Designing a minibinder against Bacillus subtilis YrzF

YrzF is a putative serine/threonine-protein kinase from Bacillus subtilis. The site considered here is built mostly from helices and loops, and it mixes hydrophobic surface with polar and charged side chains.

Target sequence: MLTKAEALAHTVIYRKNSRFDKVKEKSEELTLIGKGRSAYVFALTEGGRKMALKVFFPEYQATAVKEAAIYEKLAGSAFYPDIYETGDSFILMEYIKGETFYNCLKKGIAISDDMIQQVEEALSDARAAGLNPSDIHLRNLILTETGAVRVIDVARFEQTKTCTQWDDLKSAYHALYKKPIFPKKIPGFWLEIIAFLYKKDWFQKHFAQRKRKYS

Starting binder, 64 residues: SDEPIRAALSRMSRDELEILARFVKILIKEVAMDPDADTNPEAQMIMRNLKRLYRLTQEALANQ

Predicted starting complex, target first:
Amino acid sequence: MLTKAEALAHTVIYRKNSRFDKVKEKSEELTLIGKGRSAYVFALTEGGRKMALKVFFPEYQATAVKEAAIYEKLAGSAFYPDIYETGDSFILMEYIKGETFYNCLKKGIAISDDMIQQVEEALSDARAAGLNPSDIHLRNLILTETGAVRVIDVARFEQTKTCTQWDDLKSAYHALYKKPIFPKKIPGFWLEIIAFLYKKDWFQKHFAQRKRKYS
Amino acid sequence: SDEPIRAALSRMSRDELEILARFVKILIKEVAMDPDADTNPEAQMIMRNLKRLYRLTQEALANQ
């Protein structure tokens, strides 16, 4: 007898495409909430509880099993979703409502020191579990409505390759992003960088001239 | 035009330009991973702007 999650996962039929898969069929109980290269993520509600069902493409079942095992190593960390059920082609997990850090940049939602510190703590939990979370992406980091940061999509945490991605993001945050006049939204990003740099240069020149005159 | 951008970048230190280049490259990867990147006009605009900024940042580094 299949569980409800397993039954719902089996209702999802993908259609192969030359560029990307598409959902051909699915239960009406499932609402698409995320698209990826190995799986789509659906929301479902049972007994008033909203949950996330990640359904992997047929060719990615090895990835599903690997990702489930990684989540098990992370069990007990508040930064990673609770896992309710797993199978060969799916993971049923906690629904995390919020904005990815990538979407924060697209929308101009400020990323704070506290958010960076929470990511640091989440990655520390992964390292303590014997994992390598250094290749973290902005879309893997979610700011929730309570201000808590959550981390998802952990399949890459078992890689052994040296990676500076998180260190590069931290460097950009401290050296560029957190400055008060640095643009916080991507769609004007490079034009607003110009405005930031001109404002900084004008301000410094203006202050330097004033100080020399009154010394 | 690119001239105001070049002027701003020429005032940045080598270290700042290197940090900016790595950050912009990461953002280009993030936009490319968007499943809707080819059809969403906003994603297309962001990609064009990021690639332009990356090219100009590399030019500024080469001129240091």

All structures and outcomes here come from computer models, so each statement about binding is a prediction rather than a measurement.

The binder has three helices. Helix 2 runs along the target from Lys179 to Arg139, while helices 1 and 3 lie around the target's Trp190. Each mutant is made from, and compared with, the best design so far, called the baseline.

1. A first look at E30D suggests no real change in predicted binding. In helix 2, the binder's Glu30 lies against the target's Tyr102, hydrogen bonds to the Leu138 backbone and forms a salt bridge with Arg139. The shorter Asp keeps the backbone bond but trades Tyr102 and the salt bridge for a hydrogen bond to His137 as the binder shifts. These changes may cancel, and the baseline stays.

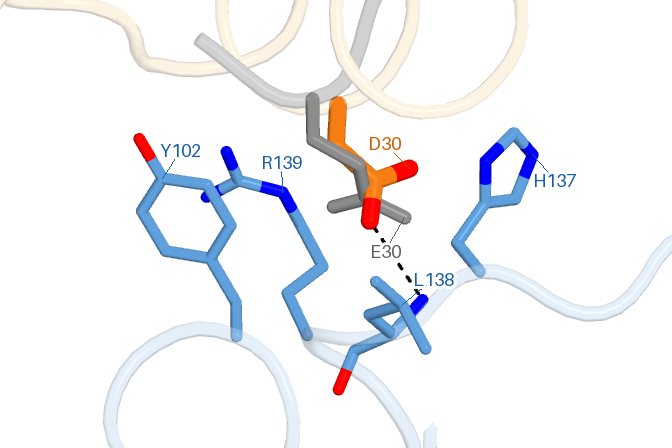
E30D beside target Tyr102, His137, Leu138 and Arg139, with the old side chain gray, the new one orange and target residues blue. Throughout, dashed lines are the polar contacts of just the one model drawn; the text goes by what most predictions agree on, which may be fewer bonds.

2. The takeaway for M33E is that predicted binding holds steady. The binder's Met33, late in helix 2, rests on the target's His137 and Arg139. Glu hydrogen bonds to His137 and pairs with Arg139 and Arg156. The charge suits this basic patch, but the binder moves and its Arg11 loses a salt bridge to target Asp201, perhaps offsetting the gain. Met33 is retained.

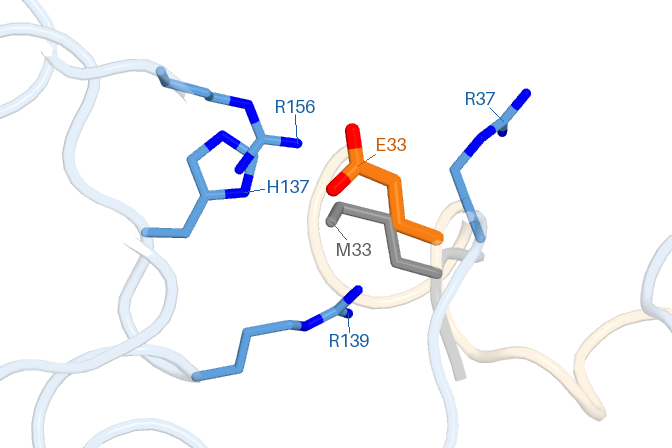
M33E with target Arg37, His137, Arg139 and Arg156.

3. The binder bearing L20G is predicted to underperform the baseline. Its Leu20, in helix 2, touches the target's Leu176, whereas the Gly mutant cannot be placed reliably on the target. Glycine removes the side chain and tends to destabilize helices, and either effect could be responsible. The substitution is dropped.

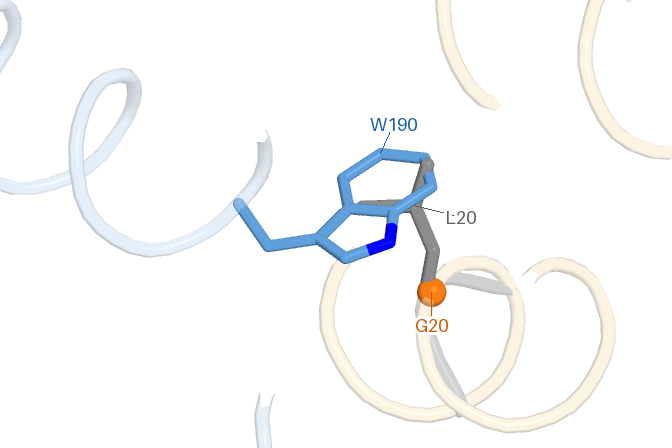
L20G near target Trp190, with the old binder overlaid on the new pose.

4. I46E yields a binder expected to grip the target more firmly than the baseline does. In helix 3, the binder's Ile46 makes hydrophobic contact with the target's Ile186 and Pro187. Glu instead hydrogen bonds to Tyr102 and forms a salt bridge with Lys106. A hydroxyl and an amine are natural partners for a carboxylate, which probably explains the gain. This mutant becomes the baseline.

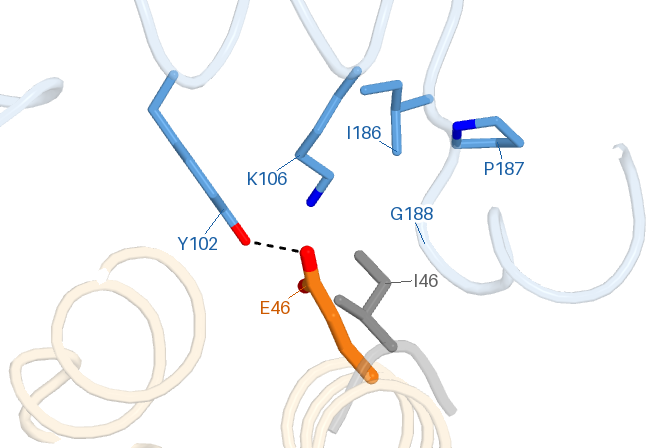
I46E with target Tyr102, Lys106, Ile186, Pro187 and Gly188.

5. On the new baseline, E30D seems to hurt predicted binding. The binder's Asp30 again gains a hydrogen bond to target His137 and gives up the salt bridge with Arg139. The contacts do not show why a trade that was neutral earlier costs something alongside Glu46. The baseline keeps Glu30.

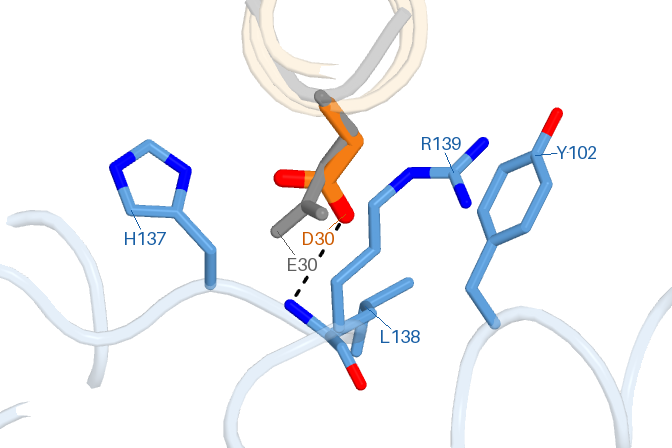
E30D with target Tyr102, His137, Leu138 and Arg139.

6. For V31A, the upshot is that modelled binding probably deteriorates. The binder's Val31, in helix 2, only grazes the target's Tyr102 and Arg139, and Ala does the same. Binder Pro35 loses touch with target Phe20, but the local contacts offer no clear explanation. Val31 stays.

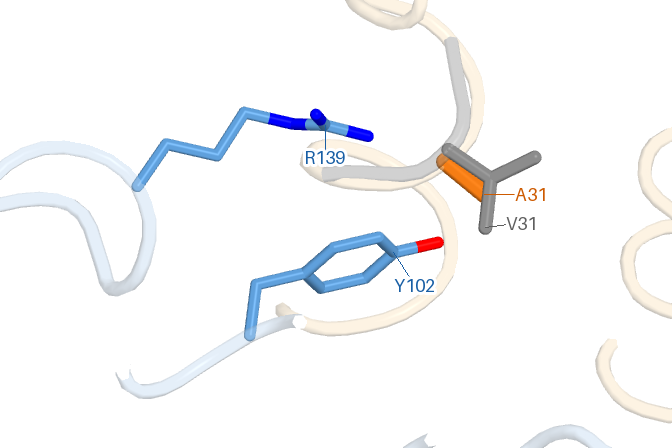
V31A with target Tyr102 and Arg139.

7. The binder carrying E30D/A32G falls short of the baseline in the prediction. Its Asp30 again lacks the salt bridge to target Arg139, while its Gly32 keeps the backbone hydrogen bond that Ala made to target Arg19. The binder shifts, and Gly may loosen helix 2, but E30D alone is already unfavorable on this baseline. Neither substitution is kept.

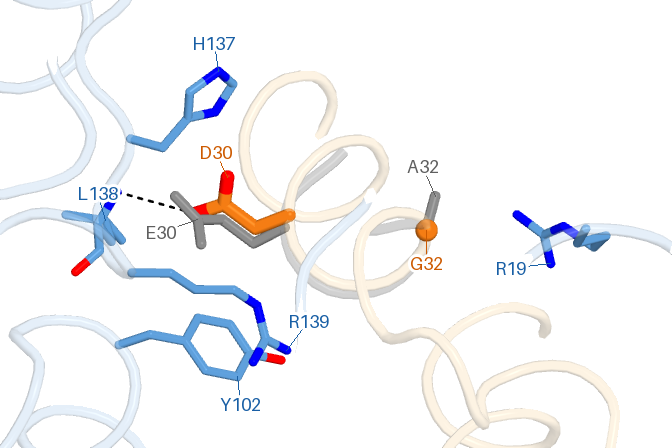
E30D/A32G with target Arg19, Tyr102, His137, Leu138 and Arg139.

8. I5V gives a binder predicted to hold the target about as firmly as the baseline. In helix 1, both Ile and Val lean on the target's Leu191, so the smaller branched side chain appears sufficient. The baseline is unchanged.

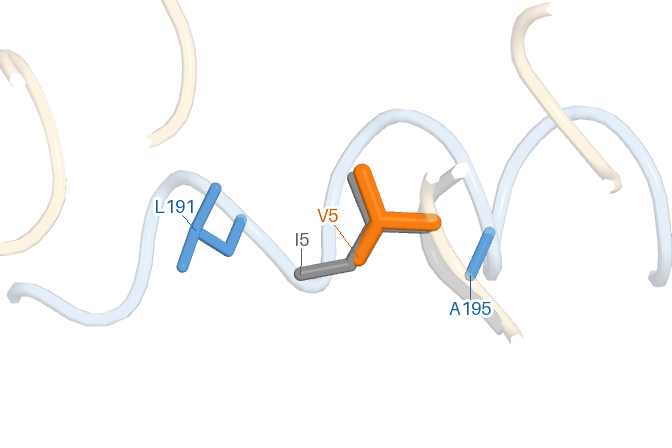
I5V with target Leu191 and Ala195.

9. At a glance, I5V/I19V looks neutral for computed binding. The binder's Val5 now reaches the target's Glu192 and Ala195 as well as Leu191. In helix 2, Val19 keeps Ile's contacts with target Ser171, Ala172 and Leu176 but loses Ala175. This modest trimming seems tolerated, though it is not carried forward.

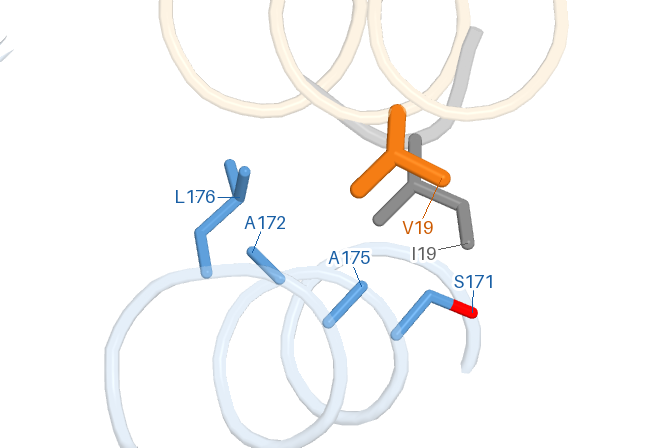
I19V with target Ser171, Ala172, Ala175 and Leu176.

10. The takeaway for L20Q is that modelled binding stays level. The binder's Leu20 contacts target Leu176, whereas Gln lies against Trp190. Read with mutant 3, this suggests that the position needs a helix-compatible side chain of some size, which need not be hydrophobic. Leu20 remains.

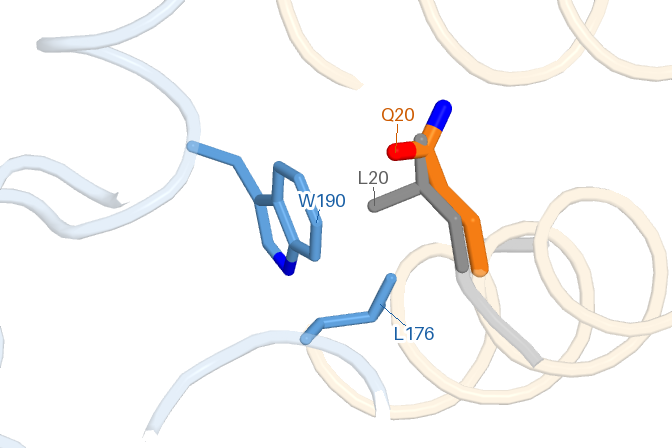
L20Q with target Leu176 and Trp190.

11. The binder bearing P35E is computed to do worse than the baseline. Its Pro35, in the loop after helix 2, sits against the target's Phe20 and Lys35. Glu keeps both and adds a salt bridge to target Lys22 and a hydrogen bond to target Tyr40. Elsewhere, however, binder Ile19, Arg22 and Leu53 lose packing with target Ala175, Asp168 and Trp190, respectively. Proline's rigidity may help seat the helices, and it is retained.

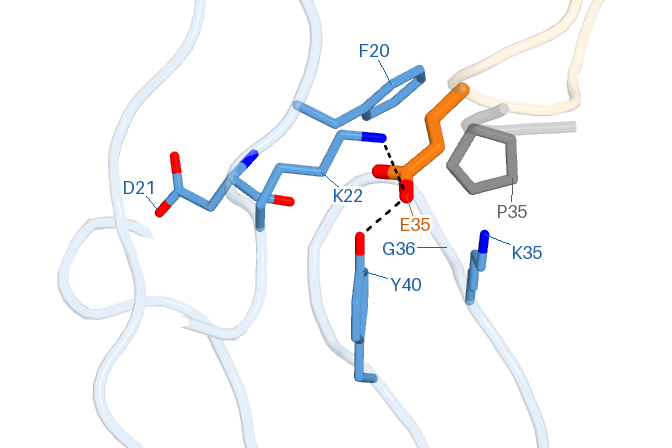
P35E with target Phe20, Lys22, Lys35 and Tyr40.

12. N49F yields a predicted grip much like the baseline's. In helix 3, the binder's Asn49 only brushes the target's Gly188 and Leu191, while Phe packs against both and against Ile186. Binder Ile19 and Leu53 meanwhile lose target Ala175 and Trp190, so the extra bulk may simply redistribute packing. Asn49 stays.

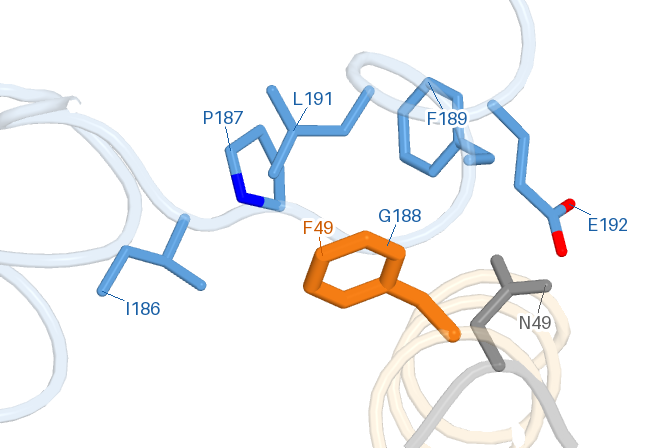
N49F with target Ile186, Gly188, Phe189 and Leu191.

13. In brief, D36Q appears to weaken predicted binding. The binder's loop residue Asp36 forms a salt bridge with the target's Lys35, which the neutral Gln hardly contacts. Loss of the charge pair is the likely cause, and Asp36 is kept.

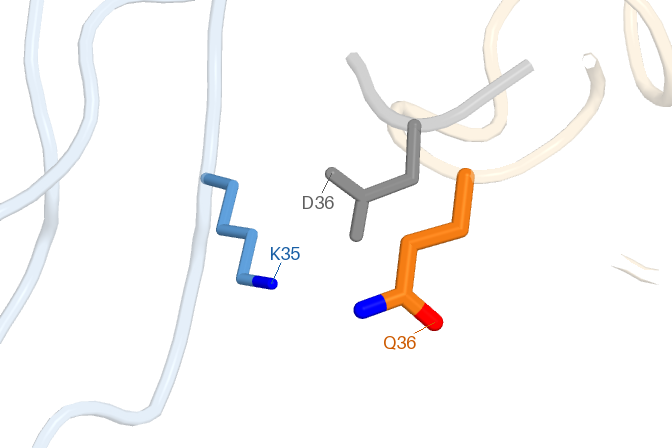
D36Q with target Lys35.

14. The result for E30D/L50T is that predicted binding improves slightly. The binder's Asp30 gives up the salt bridge with target Arg139 but hydrogen bonds to His137 and to the backbones of Leu138 and Arg139. In helix 3, Leu50 lies on target Trp190, whereas Thr meets Phe189, and the whole binder shifts. Since E30D alone is unfavorable on this baseline, Thr50 may permit a placement that suits Asp, although L50T is not tested alone. The double mutant becomes the baseline.

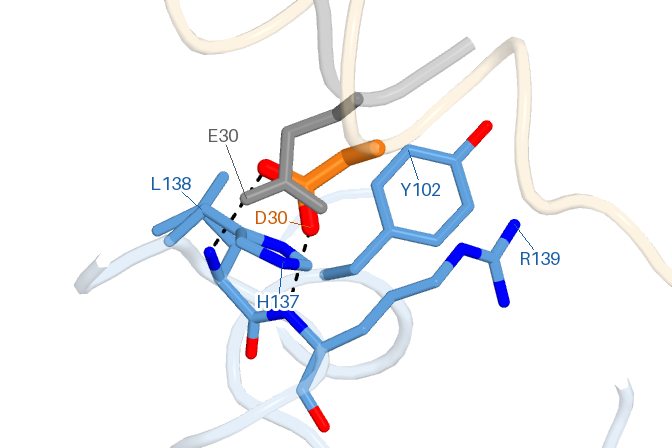
E30D with target Tyr102, His137, Leu138 and Arg139.

15. The binder with L53M is expected to perform like the baseline. Its Leu53, in helix 3, touches the target's Trp190 and Ile193, while Met keeps only Trp190 as the binder resettles. Either hydrophobic side chain seems adequate against the indole ring. Leu53 is retained.

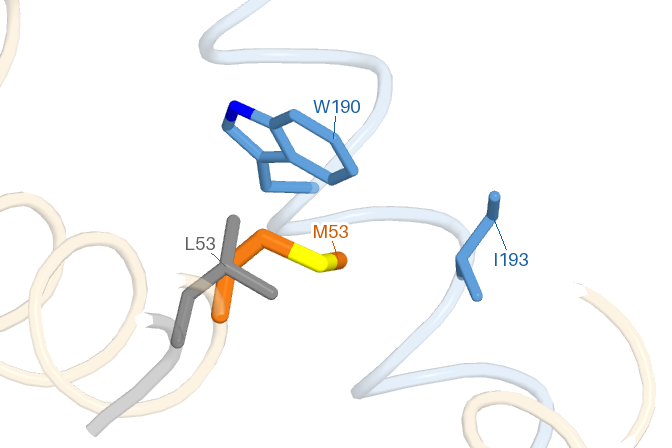
L53M with target Trp190 and Ile193.

16. A32I produces a binder modelled to grip about as firmly as the baseline. Its Ala32, in helix 2, skims the target's Phe20, and Ile makes only glancing contact with target Phe20 and Arg37. The larger side chain apparently finds little to bury, so Ala32 stays.

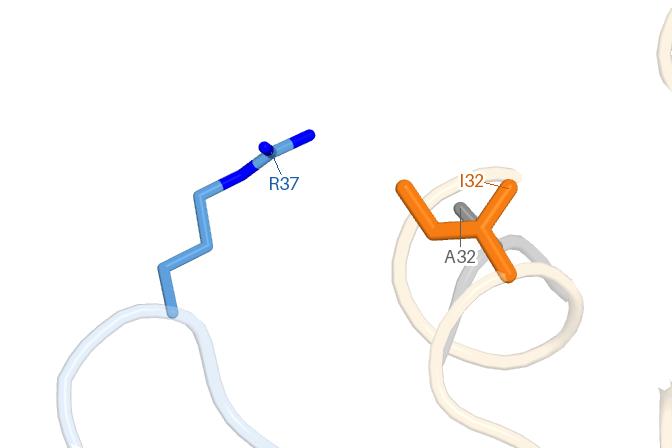
A32I with target Arg37.

17. On the present baseline, I5V seems to help predicted binding slightly. The binder's Ile5 now rests on target Ile194, and Val moves to Leu191. Binder Glu46 and Arg52 also gain packing with target Gly188 and Leu191, respectively. The same substitution is neutral in mutant 8, so the benefit may depend on how E30D/L50T seats the binder. This mutant becomes the baseline.

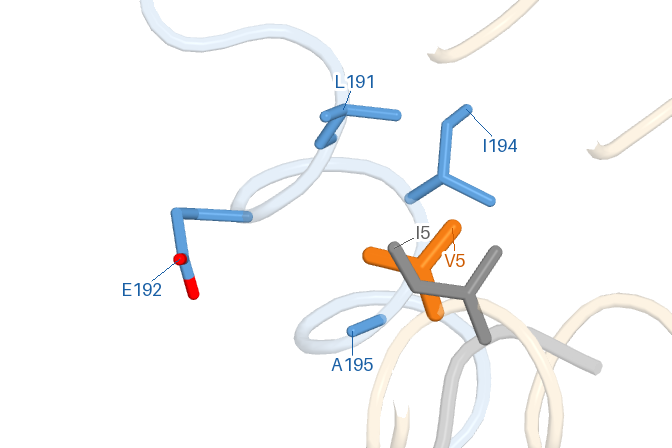
I5V with target Leu191, Glu192, Ile194 and Ala195.

18. The takeaway for E16W/N49Y is that predicted binding deteriorates sharply. In the baseline, Glu16 of helix 2 pairs with target Lys179, and Asn49 of helix 3 contacts target Leu191. The mutant has no dependable modelled placement. Losing a salt bridge while adding bulky rings could disrupt the fit, but neither substitution can be singled out. Both are discarded.

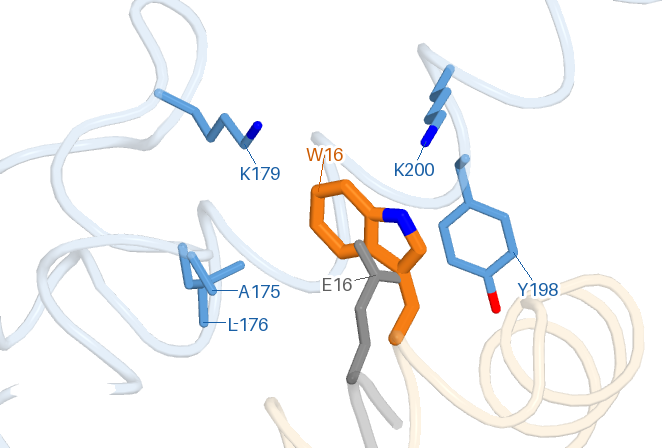
E16W with target Ala175, Leu176, Lys179, Tyr198 and Lys200.

The best design overall is mutant 17, which carries I5V/E30D/I46E/L50T. It is predicted to bind far better than the starting binder, with moderate confidence in the modelled interface.

Final sequence: SDEPVRAALSRMSRDELEILARFVKILIKDVAMDPDADTNPEAQMEMRNTKRLYRLTQEALANQ

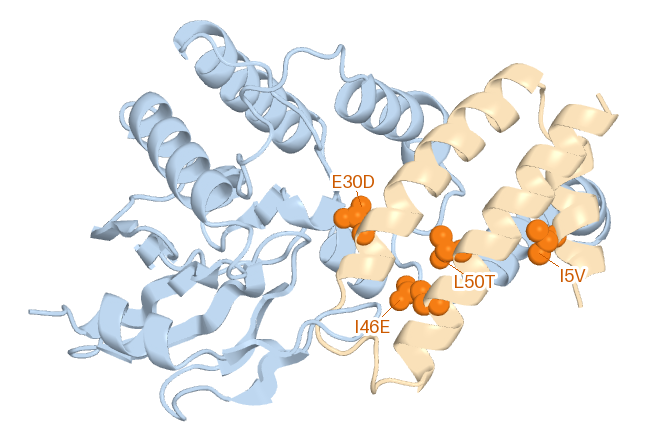
The final complex, with the target pale blue, the binder pale orange and side chains that differ from the start as orange spheres.

The predictions favor a binder whose helix 2 presents a hydrophobic face. Its Ile19, Leu20, Phe23, Ile26 and Leu27 cover a target surface that includes Leu169, Ala172, Leu176 and Trp190, flanked by salt bridges from binder Glu16 and Arg22 to target Lys179 and Asp168. Several of these roles rest on modelled contacts alone. Binder Val5 and Leu53 add hydrophobic packing around target Leu191.

They also favor acidic side chains at binder positions 46 and 30. Glu46, which reaches target Tyr102 and Lys106, gives the clearest predicted gain from a single substitution. Position 30 hydrogen bonds to the target backbone at Leu138, with Asp preferred to Glu only in the company of Thr50.

The models argue against Gly at binder position 20, Glu in place of Pro35, Gln in place of Asp36, the E16W/N49Y pair and probably Ala at position 31. Extra contacts at one position do not guarantee better predicted binding, and a substitution's effect can change when the rest of the binder does.